Q: The target is a DinB-like domain-containing protein from Ignavibacteria.

Target sequence: MRYSNHLLTLVFFCLFLQSLNAQSSPGFIADILAEMEYVQGQILQLAEAMPEDKYSWRPAEGVRSVGEVFMHIGVGDYFSLSYVGGSLPEGFGPDMDKSITKKEEIINFLKKSYEHVKKVISGLKEEDLEKPVDFFGNSSNIRRMLLLLLYHNHEHLGQSVAYARMNGITPPWSMKN

Starting minibinder: MAEKIRKAYGRALGRYFMDELVTIEDVEEAIAIVEGASEELPEEERQEHLEILRSLLRAVKAS

A model of the two together, with the target as the first chain:
């Protein structure tokens, strides 16, 4: 009886210590949320810094305008996440990138897409990451879909930075205070 | 999202959205997949997806 009680106490203590270590160790989901928050913050700063009259500017015919790139980022968030349990946005379709043209409305859509990113990803667990996903006929998984979400945001952030500088707009994080 | 819908979007709308080349045949195959999903999807949802894909078909034909 006394020997049994010490063993039970030791087991609870070991489980408690394991729980503390798990809570202190960031995983992929925590990291992807942090990286997404960082890139989305830069995209929003840039979208605010771009003047309304530059939102229709495009570098060439047949290439997305400033506003269309920001919409494409937001639509892409919903599209990528639809493979990992997220819903598609109302009005989804091939022309959704062009469906909103006013700066403030585009920024609101970006914010909605970022709320959606946080909601969907926060509902995932580390064990979900290996679940299979069929993407474009290729075998993939949830982890790789989250990586796609991240690099798609960064790829178009890079495009948007180039657009801004071509229009004489310095990205906010590059300005001296 | 149902497997049939993901397959249809992956072959057509997903590629179009990612600026990949999409043929009329790619879109028609996606439409056929969703049309065949009448037992897997609520009818209102299936028609919504078909409307999106038919809009894509028009866009591809116009290019």
């Amino acid at each position: 009886m006394r020997y049994s009680n010490h063993l039970l106490t030791l087991v609870f203590f070991c489980l408690f210590l394991q729980s503390l270590n798990a809570q202190s160790s960031p995983g992929f989901i925590a990291d992807i949320l942090a990286e997404m928050e960082y890139v989305q913050g830069q995209i929003l700063q840039l979208a605010e810094a771009m003047p309304e009259d530059k939102y229709s500017w495009r570098p060439a015919e047949g290439v997305r305008s400033v506003g269309e790139v920001f919409m494409h980022i937001g639509v892409g968030d919903y599209f990528s996440l639809s493979y990992v349990g997220g819903s598609l946005p109302e009005g989804f379709g091939p022309d959704m990138d062009k469906s909103i043209t006013k700066k403030e409305e585009i920024i609101n859509f970006l914010k909605k897409s970022y709320e959606h990113v946080k909601k969907v990803i926060s509902g995932l667990k580390e064990e979900d990451l290996e679940k299979p996903v069929d993407f474009f006929g290729n075998s993939s998984n949830i982890r790789r879909m989250l990586l796609l979400l991240l690099y798609h945001n960064h790829e178009h952030l890079g495009q948007s930075v180039a657009y801004a500088r071509m229009n004489g707009i310095t990205p906010p994080w590059s300005m001296k205070n | 999202m149902a497997e049939k819908i993901r397959k249809a979007y992956g072959r057509a709308l997903g590629r179009y959205f990612m600026d990949e080349l999409v043929t009329i045949e790619d879109v028609e195959e996606a439409i056929a997949i969703v049309e065949g999903a009448s037992e897997e999807l609520p009818e209102e949802e299936r028609q919504e997806h078909l409307e999106i894909l038919r809009s894509l078909l028009r866009a591809v034909k116009a290019s």

A: All structures and binding effects here are computed predictions, with no experimental test behind them.

Q: What does M1A + Y16->N + F17->S do to the binder? M1 has no steady contact, Y16 rests on the target's P94, and F17 lies against its H72, V75 and G76.

A: Predicted binding is reduced, and the variant has no reliable placement on the target. Replacing aromatic rings with small polar groups probably removes useful nonpolar surface.

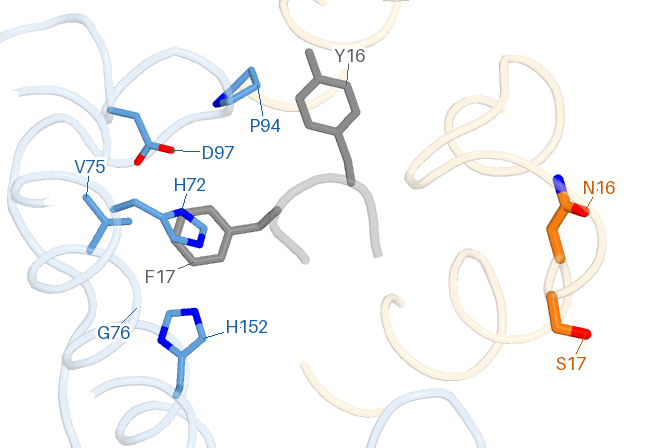
F17->S and Y16->N overlaid on the earlier pose near target H72, V75, G76 and P94, with old side chains gray, new ones orange and target residues blue. Each close-up shows one of several predicted models, with close polar atoms joined by dashes; the discussion ignores those that don't recur across predictions.

Q: What about R15->Y + F17->W + L56->P? R15 touches the target's F136, F17 its H72, V75 and G76, and L56 its P94.

A: This variant is predicted to bind more weakly, and its position is uncertain. Proline may disrupt the binder's third helix, and tryptophan may be too large for position 17.

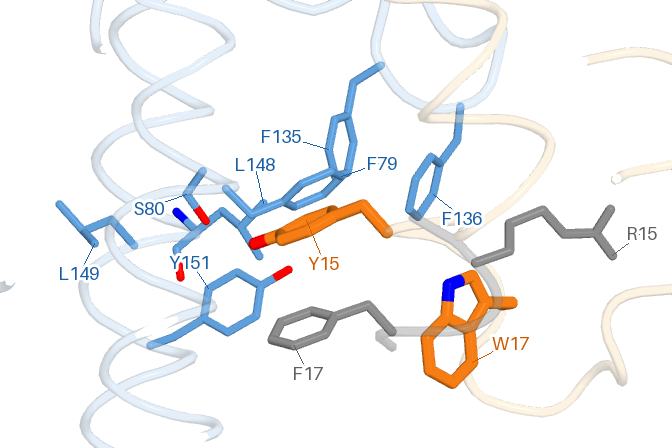
F17->W and R15->Y overlaid on the earlier pose near target F79, F136 and L148.

Q: In Y9->F + L13->M + A30->L, Y9 starts against the target's L88 and L13 against its F92 and P94, while A30 has no steady contact. What happens?

A: Predicted binding is greatly improved, making this the best design so far. The binder shifts: M13 lies against the target's F79 and P94, F9 grazes F79 and Y83, and L30 stays off the interface. Binder K7 gains a salt bridge to target D134 and contact with G137, and binder S55 reaches G93. Binder R6 leaves target Y83, while R15 and M18 leave F136. Flexible methionine may fit well between the F79 and P94 rings, though the mutations share the credit.

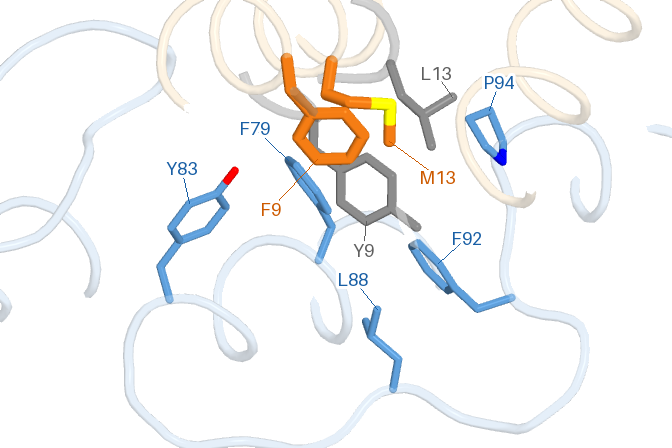
L13->M and Y9->F beside target F79, Y83, L88, F92 and P94.

Q: From that design, how does G10->K + R11->Q + G14->M fare? All three lightly touch the target's F136; G10 and R11 also brush G137, and G10 brushes Y83 and D134.

A: It is expected to reduce affinity sharply, with no dependable binding arrangement. The glycines probably let the first helix approach the target closely, leaving little room for long side chains.

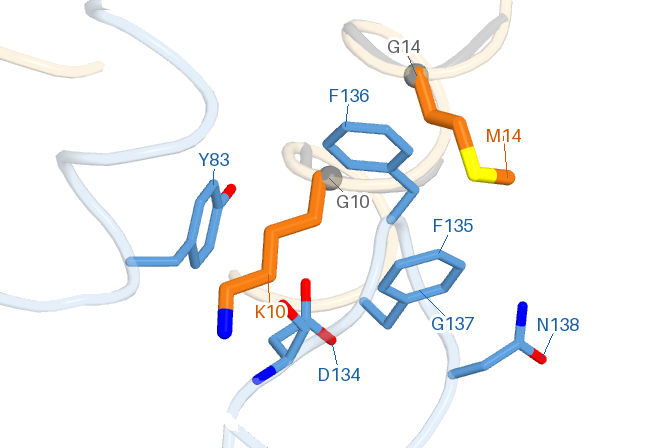
G10->K and G14->M overlaid on the earlier pose near target Y83, D134, F136 and G137.

Q: And K7->R + F17->I + E39->K? K7 pairs with the target's D134 and touches G137. F17 contacts H72, G76 and F136, with a backbone hydrogen bond to H72. E39, in a loop, has no steady partner.

A: These mutations are predicted to improve binding and are carried forward. I17 fits against the target's G76, F79 and H152, and its backbone hydrogen-bonds to both H72 and H152. R7 keeps G137 but loses the salt bridge, K39 makes no steady contact, and binder Y16 gains a hydrogen bond to target R64. Compact isoleucine may let the backbone settle nearer the histidines.

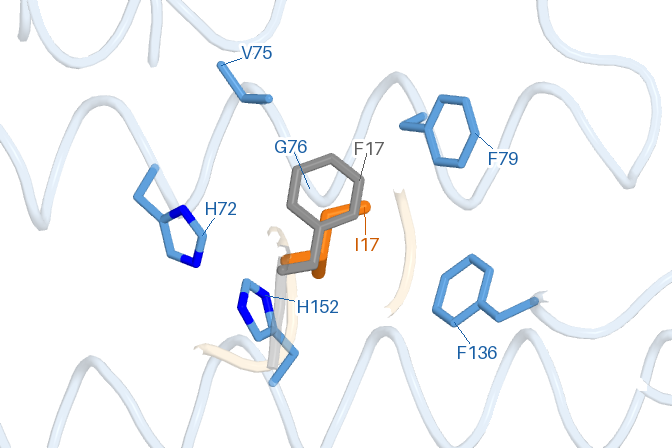
F17->I among target H72, G76, F79, F136 and H152.

Q: What follows from I17->F + H49->M + I52->T? I17 has the contacts just described, H49 has no steady ones, and I52 rests on the target's F92.

A: Predicted binding is strongly reduced. F17 retains only the target's F79, T52 merely skims P94, and M49 finds no partner. Binder F9 loses F79, and Y16 loses hydrogen bonds to target R64 and D97. The ring may displace the first helix, while threonine offers F92 less nonpolar surface.

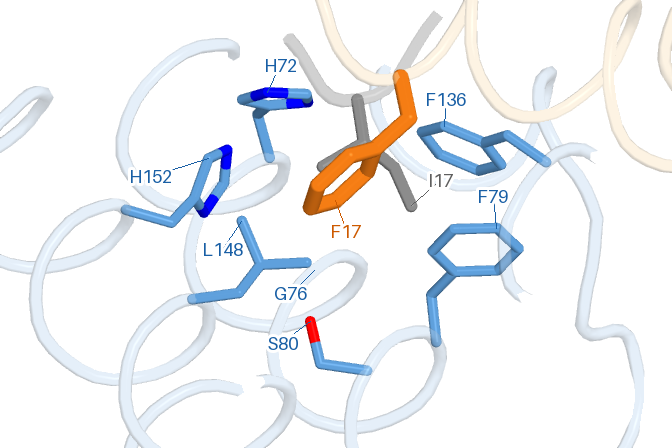
I17->F near target H72, G76, F79 and H152.

Q: R15->K + H49->K + E51->R changes residues that have no steady target contact in the best design so far. What is the effect?

A: The variant is expected to enhance affinity, and it becomes the best design so far. R51 lies along the target's G91 and hydrogen-bonds to the backbone of F92, while K15 and K49 remain unengaged. A close approach between like charges, binder D19 and target E155, also disappears. Arginine's reach and hydrogen-bond donors plausibly suit this loop's exposed backbone, although its effect is not isolated.

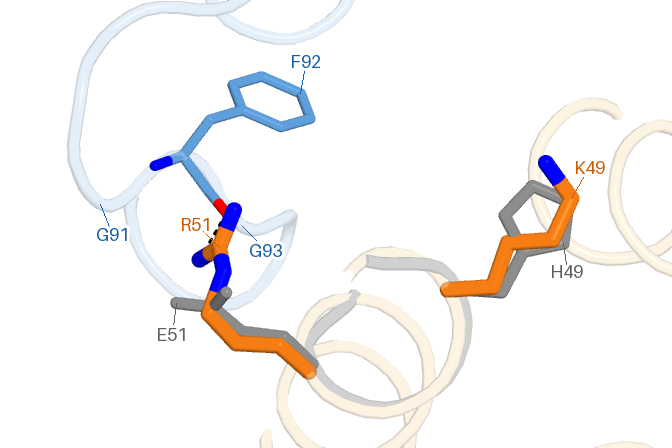
E51->R and H49->K with target G91, F92 and G93.

Q: How about R7->K + S55->L + L56->K? R7 now hydrogen-bonds to the target's S139 and G137 backbone. S55 sits against G93 and P94 and hydrogen-bonds to D95, including its backbone. L56 touches P94.

A: Predicted binding is much reduced, and no trustworthy pose emerges. Leucine cannot supply serine's hydroxyl and may crowd the site, while K56 would put a charge beside a nonpolar ring.

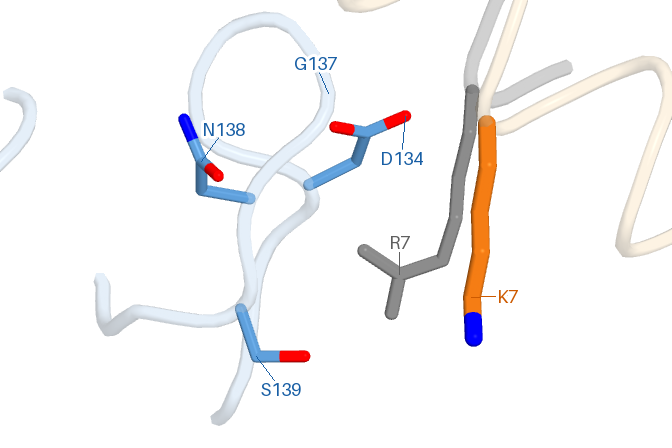
R7->K overlaid on the earlier pose near target D134, G137 and S139.

Q: What does M13->L + I17->F + K49->R give? M13 touches the target's F79 and P94, I17 sits among H72, G76, F79 and H152, and K49 has no steady contact.

A: It is predicted to bind far more weakly. L13 keeps methionine's partners and R49 has none. F17 touches the target's H72, V75, F79 and F92, but the backbone hydrogen bonds to the histidines vanish. Binder F9, Y16 and S55 lose contact with target F79, D97 and P94, respectively. Binder R7 gains a salt bridge to D134, and R11 and M18 reach F136, apparently too little to offset a poorer overall fit.

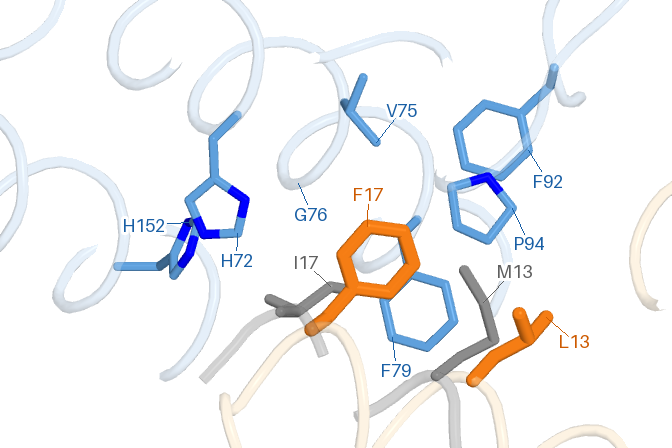
I17->F and M13->L near target H72, V75, F79, F92 and P94.

Q: Consider G10->P + G14->R + M18->I. G10 brushes the target's Y83, F136 and G137, G14 brushes F136, and M18 lightly meets L148, Y151, H152 and E155.

A: A large loss of affinity is expected, and the binder's placement is unresolved. Proline could kink the first helix, and arginine probably needs more space than position 14 offers.

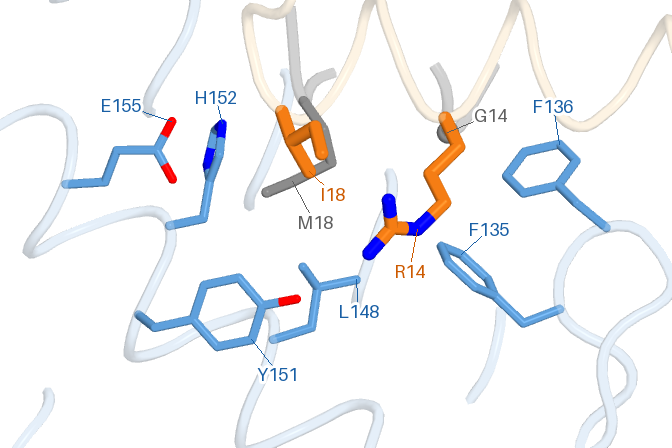
M18->I and G14->R near target F136, L148, Y151, H152 and E155.

Q: What of R6->W + I52->L + R58->L? R6 grazes the target's D134, I52 rests on F92, and R58 forms a salt bridge with D95.

A: This is predicted to impair binding severely, leaving no credible docked structure. Leucine cannot pair with the charge on target D95, a plausible cost, but the other mutations may matter too.

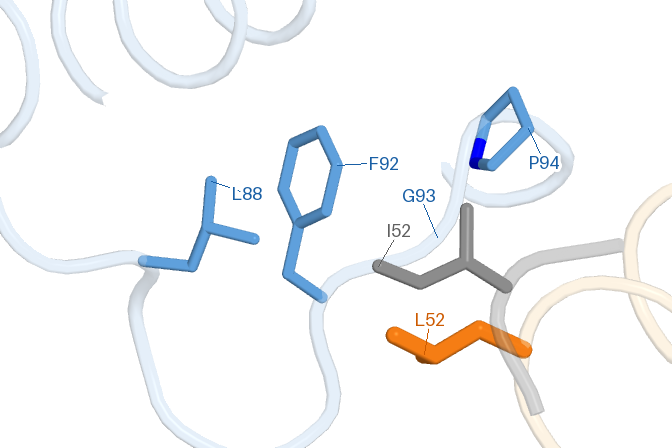
I52->L overlaid on the earlier pose near target L88, F92 and P94.

Q: With R7->Y + R51->K + R58->K, the old arginines engage the target's G137 and S139, G91 and F92, and D95, respectively. What is predicted?

A: Much weaker binding is predicted. Y7 touches the target's G137 without hydrogen bonds, K51 loses steady contact, and K58 meets D95 without a salt bridge. Binder Y16 also slips off target D97. Positive charge alone seems insufficient at 51 and 58, where arginine's broad, hydrogen-bonding tip may matter.

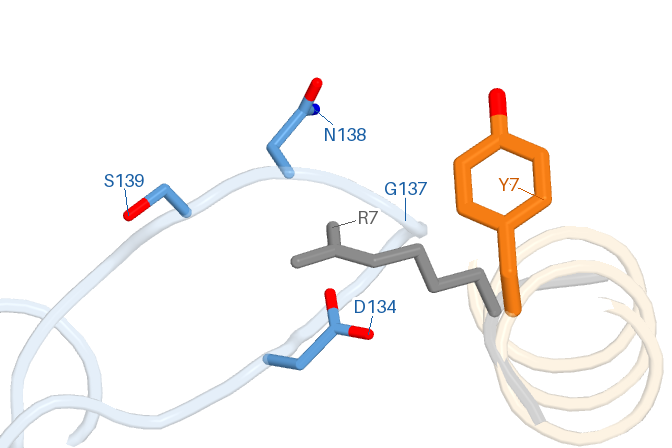
R7->Y beside target D134, G137 and S139.

Q: And R7->Y + G10->E + Y16->H? R7 bonds to the target's G137 and S139, G10 skims Y83, F136 and G137, and Y16 lies on P94 and D97, hydrogen-bonding to the latter.

A: Predicted binding is greatly reduced, with no well-defined complex. Glutamate may bring both bulk and repulsion near target D134, and histidine may be too short to reach D97.

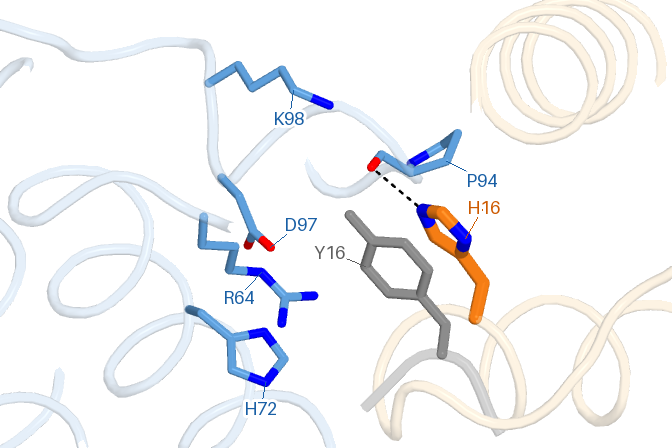
Y16->H near target R64, H72, P94 and D97.

Q: How does R7->Q + M13->Q + S55->H compare? R7 engages the target's G137 and S139, M13 its F79 and P94, and S55 its G93, P94 and D95.

A: The variant is expected to bind far more weakly and cannot be placed reliably. Glutamine would put a polar group between nonpolar rings at 13, and histidine probably crowds serine's site.

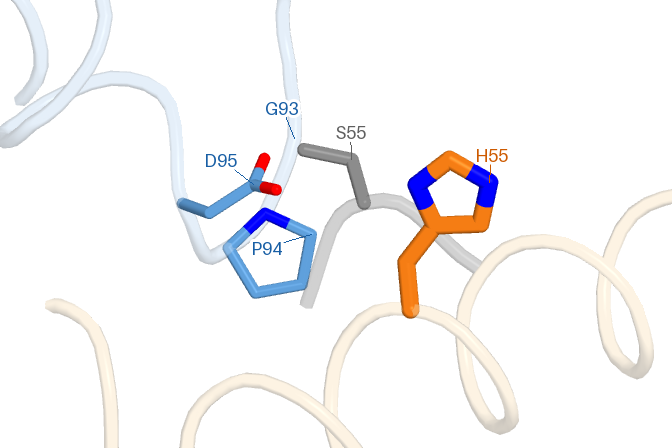
S55->H beside target G93, P94 and D95.

Q: Take R7->H + M13->I + I17->N. R7 bonds to the target's G137 and S139, M13 spans F79 and P94, and I17 contacts H72, G76, F79 and H152.

A: Predicted affinity falls steeply. H7 hydrogen-bonds to the target's D134 and touches G137, while I13 keeps only F79. N17 retains F79 and the backbone hydrogen bonds, but no longer fits against G76 and H152. Binder R11 gains F136, but F9, Y16 and S55 lose contacts, and binder E3 and D19 approach like-charged target D134 and E155. The backbone bonds at 17 apparently cannot compensate for looser packing and repulsion.

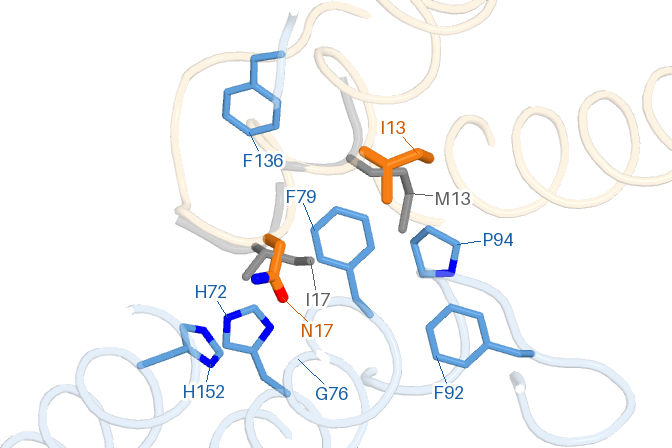
I17->N and M13->I near target H72, G76, F79, P94 and H152.

Q: What happens with R7->K + M13->L + R51->E? R7 bonds to the target's G137 and S139, M13 touches F79 and P94, and R51 engages G91 and F92.

A: Predicted binding is reduced. K7 forms a salt bridge with the target's D134 and a hydrogen bond with S139, and L13 keeps F79 and P94. E51 has no steady partner, and binder A59 gains target P94 as S55 loses it. Losing arginine's hold on the G91 and F92 loop may explain part of the decline.

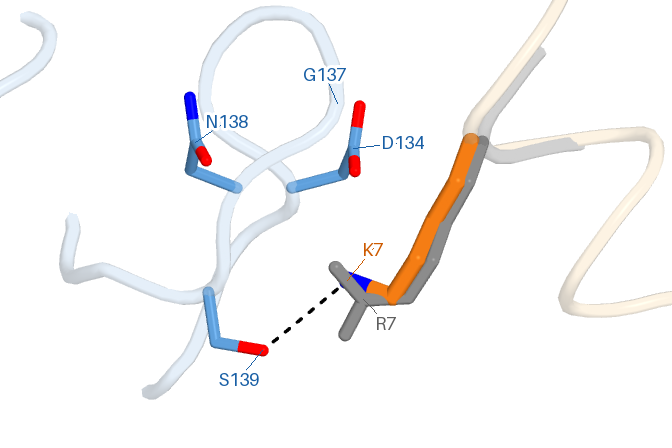
R7->K near target D134, G137 and S139.

Q: What about M13->H + G14->L + R58->N? M13 lies on the target's F79 and P94, G14 grazes F136, and R58 pairs with D95.

A: These mutations are predicted to impair binding badly, and the pose is indeterminate. Likely costs are polarity at 13, crowding at 14 and the missing charge at 58.

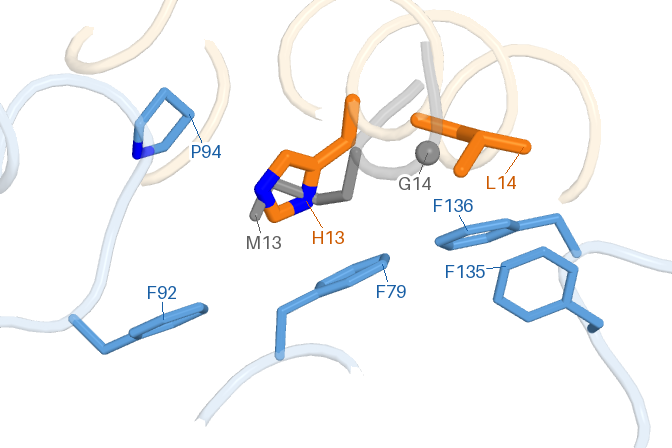
M13->H and G14->L near target F79, P94 and F136.

Q: And K4->R + R7->K + I17->F? K4 has no steady contact, R7 bonds to the target's G137 and S139, and I17 meets H72, G76, F79 and H152.

A: Affinity is expected to drop substantially. R4 stays unengaged, and K7 touches the target's G137 without hydrogen bonds. F17 contacts H72, V75, G76 and F79 and keeps the backbone bond to H72, but loses H152. Binder A59 gains target P94, while F9, Y16 and S55 lose contacts. Every return to phenylalanine has cost the H152 bond, suggesting that the ring fits less well than isoleucine.

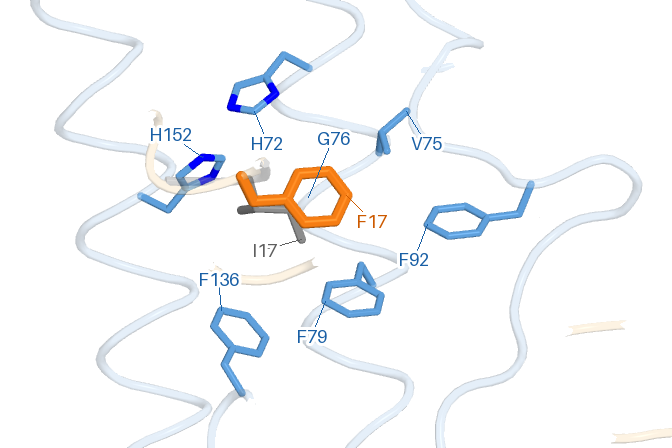
I17->F among target H72, V75, G76, F79 and H152.

Q: How does I17->L + R51->W + S55->V fare? I17 contacts the target's H72, G76, F79 and H152, R51 its G91 and F92, and S55 its G93, P94 and D95.

A: It is predicted to bind much more weakly, with no convincing placement. Changing 51 and 55 probably sacrifices hydrogen bonds along the third helix, so leucine at 17 cannot be judged separately.

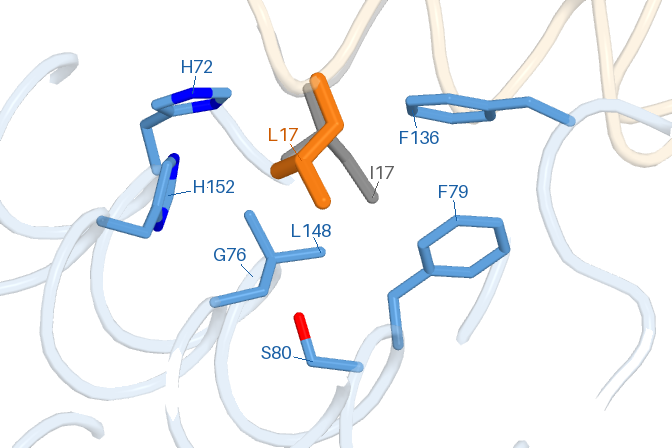
I17->L near target H72, G76, F79 and H152.

Q: Which design is best overall?

A: The one combining Y9->F + L13->M + A30->L, K7->R + F17->I + E39->K and R15->K + H49->K + E51->R. It is predicted to bind far more tightly than the start, with a confidently modeled interface.

Its sequence: MAEKIRRAFGRAMGKYIMDELVTIEDVEELIAIVEGASKELPEEERQEKLRILRSLLRAVKAS

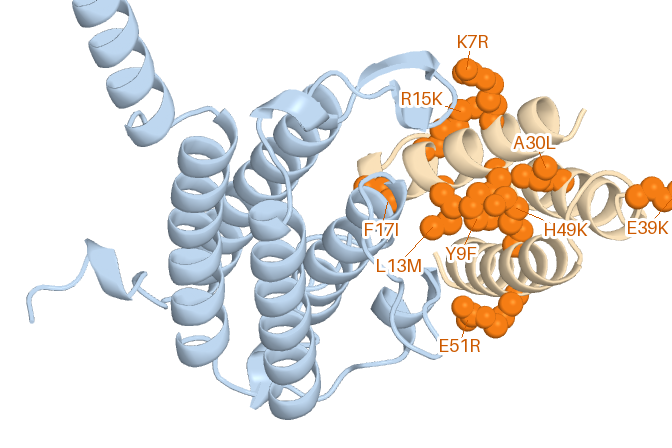
The final complex, with the target pale blue, the binder pale orange and side chains that differ from the start as orange spheres.

Q: What does this target want from a binder?

A: The predictions favor a nonpolar center on the binder's first helix: F9 and M13 against the target's F79, M13 and Y16 against P94, and compact I17 by G76 and F79, with its backbone bonded to H72 and H152. Glycines at 10 and 14 appear to allow a close approach. Around this center, binder R7 hydrogen-bonds to target G137 and S139, Y16 hydrogen-bonds to D97, and D19 pairs with R64.

On the third helix, they favor nonpolar I52 and L56 against the target's F92 and P94, small polar S55 beside D95, and arginines at 51 and 58 for the F92 backbone and the D95 charge.

They disfavor bulk at binder positions 10, 14 and 55, aromatic rings at 17, polar replacements at 13 and 17, proline within helices, and loss of the arginines at 7, 51 and 58. Because the mutations always come in groups, each single-position preference remains an inference.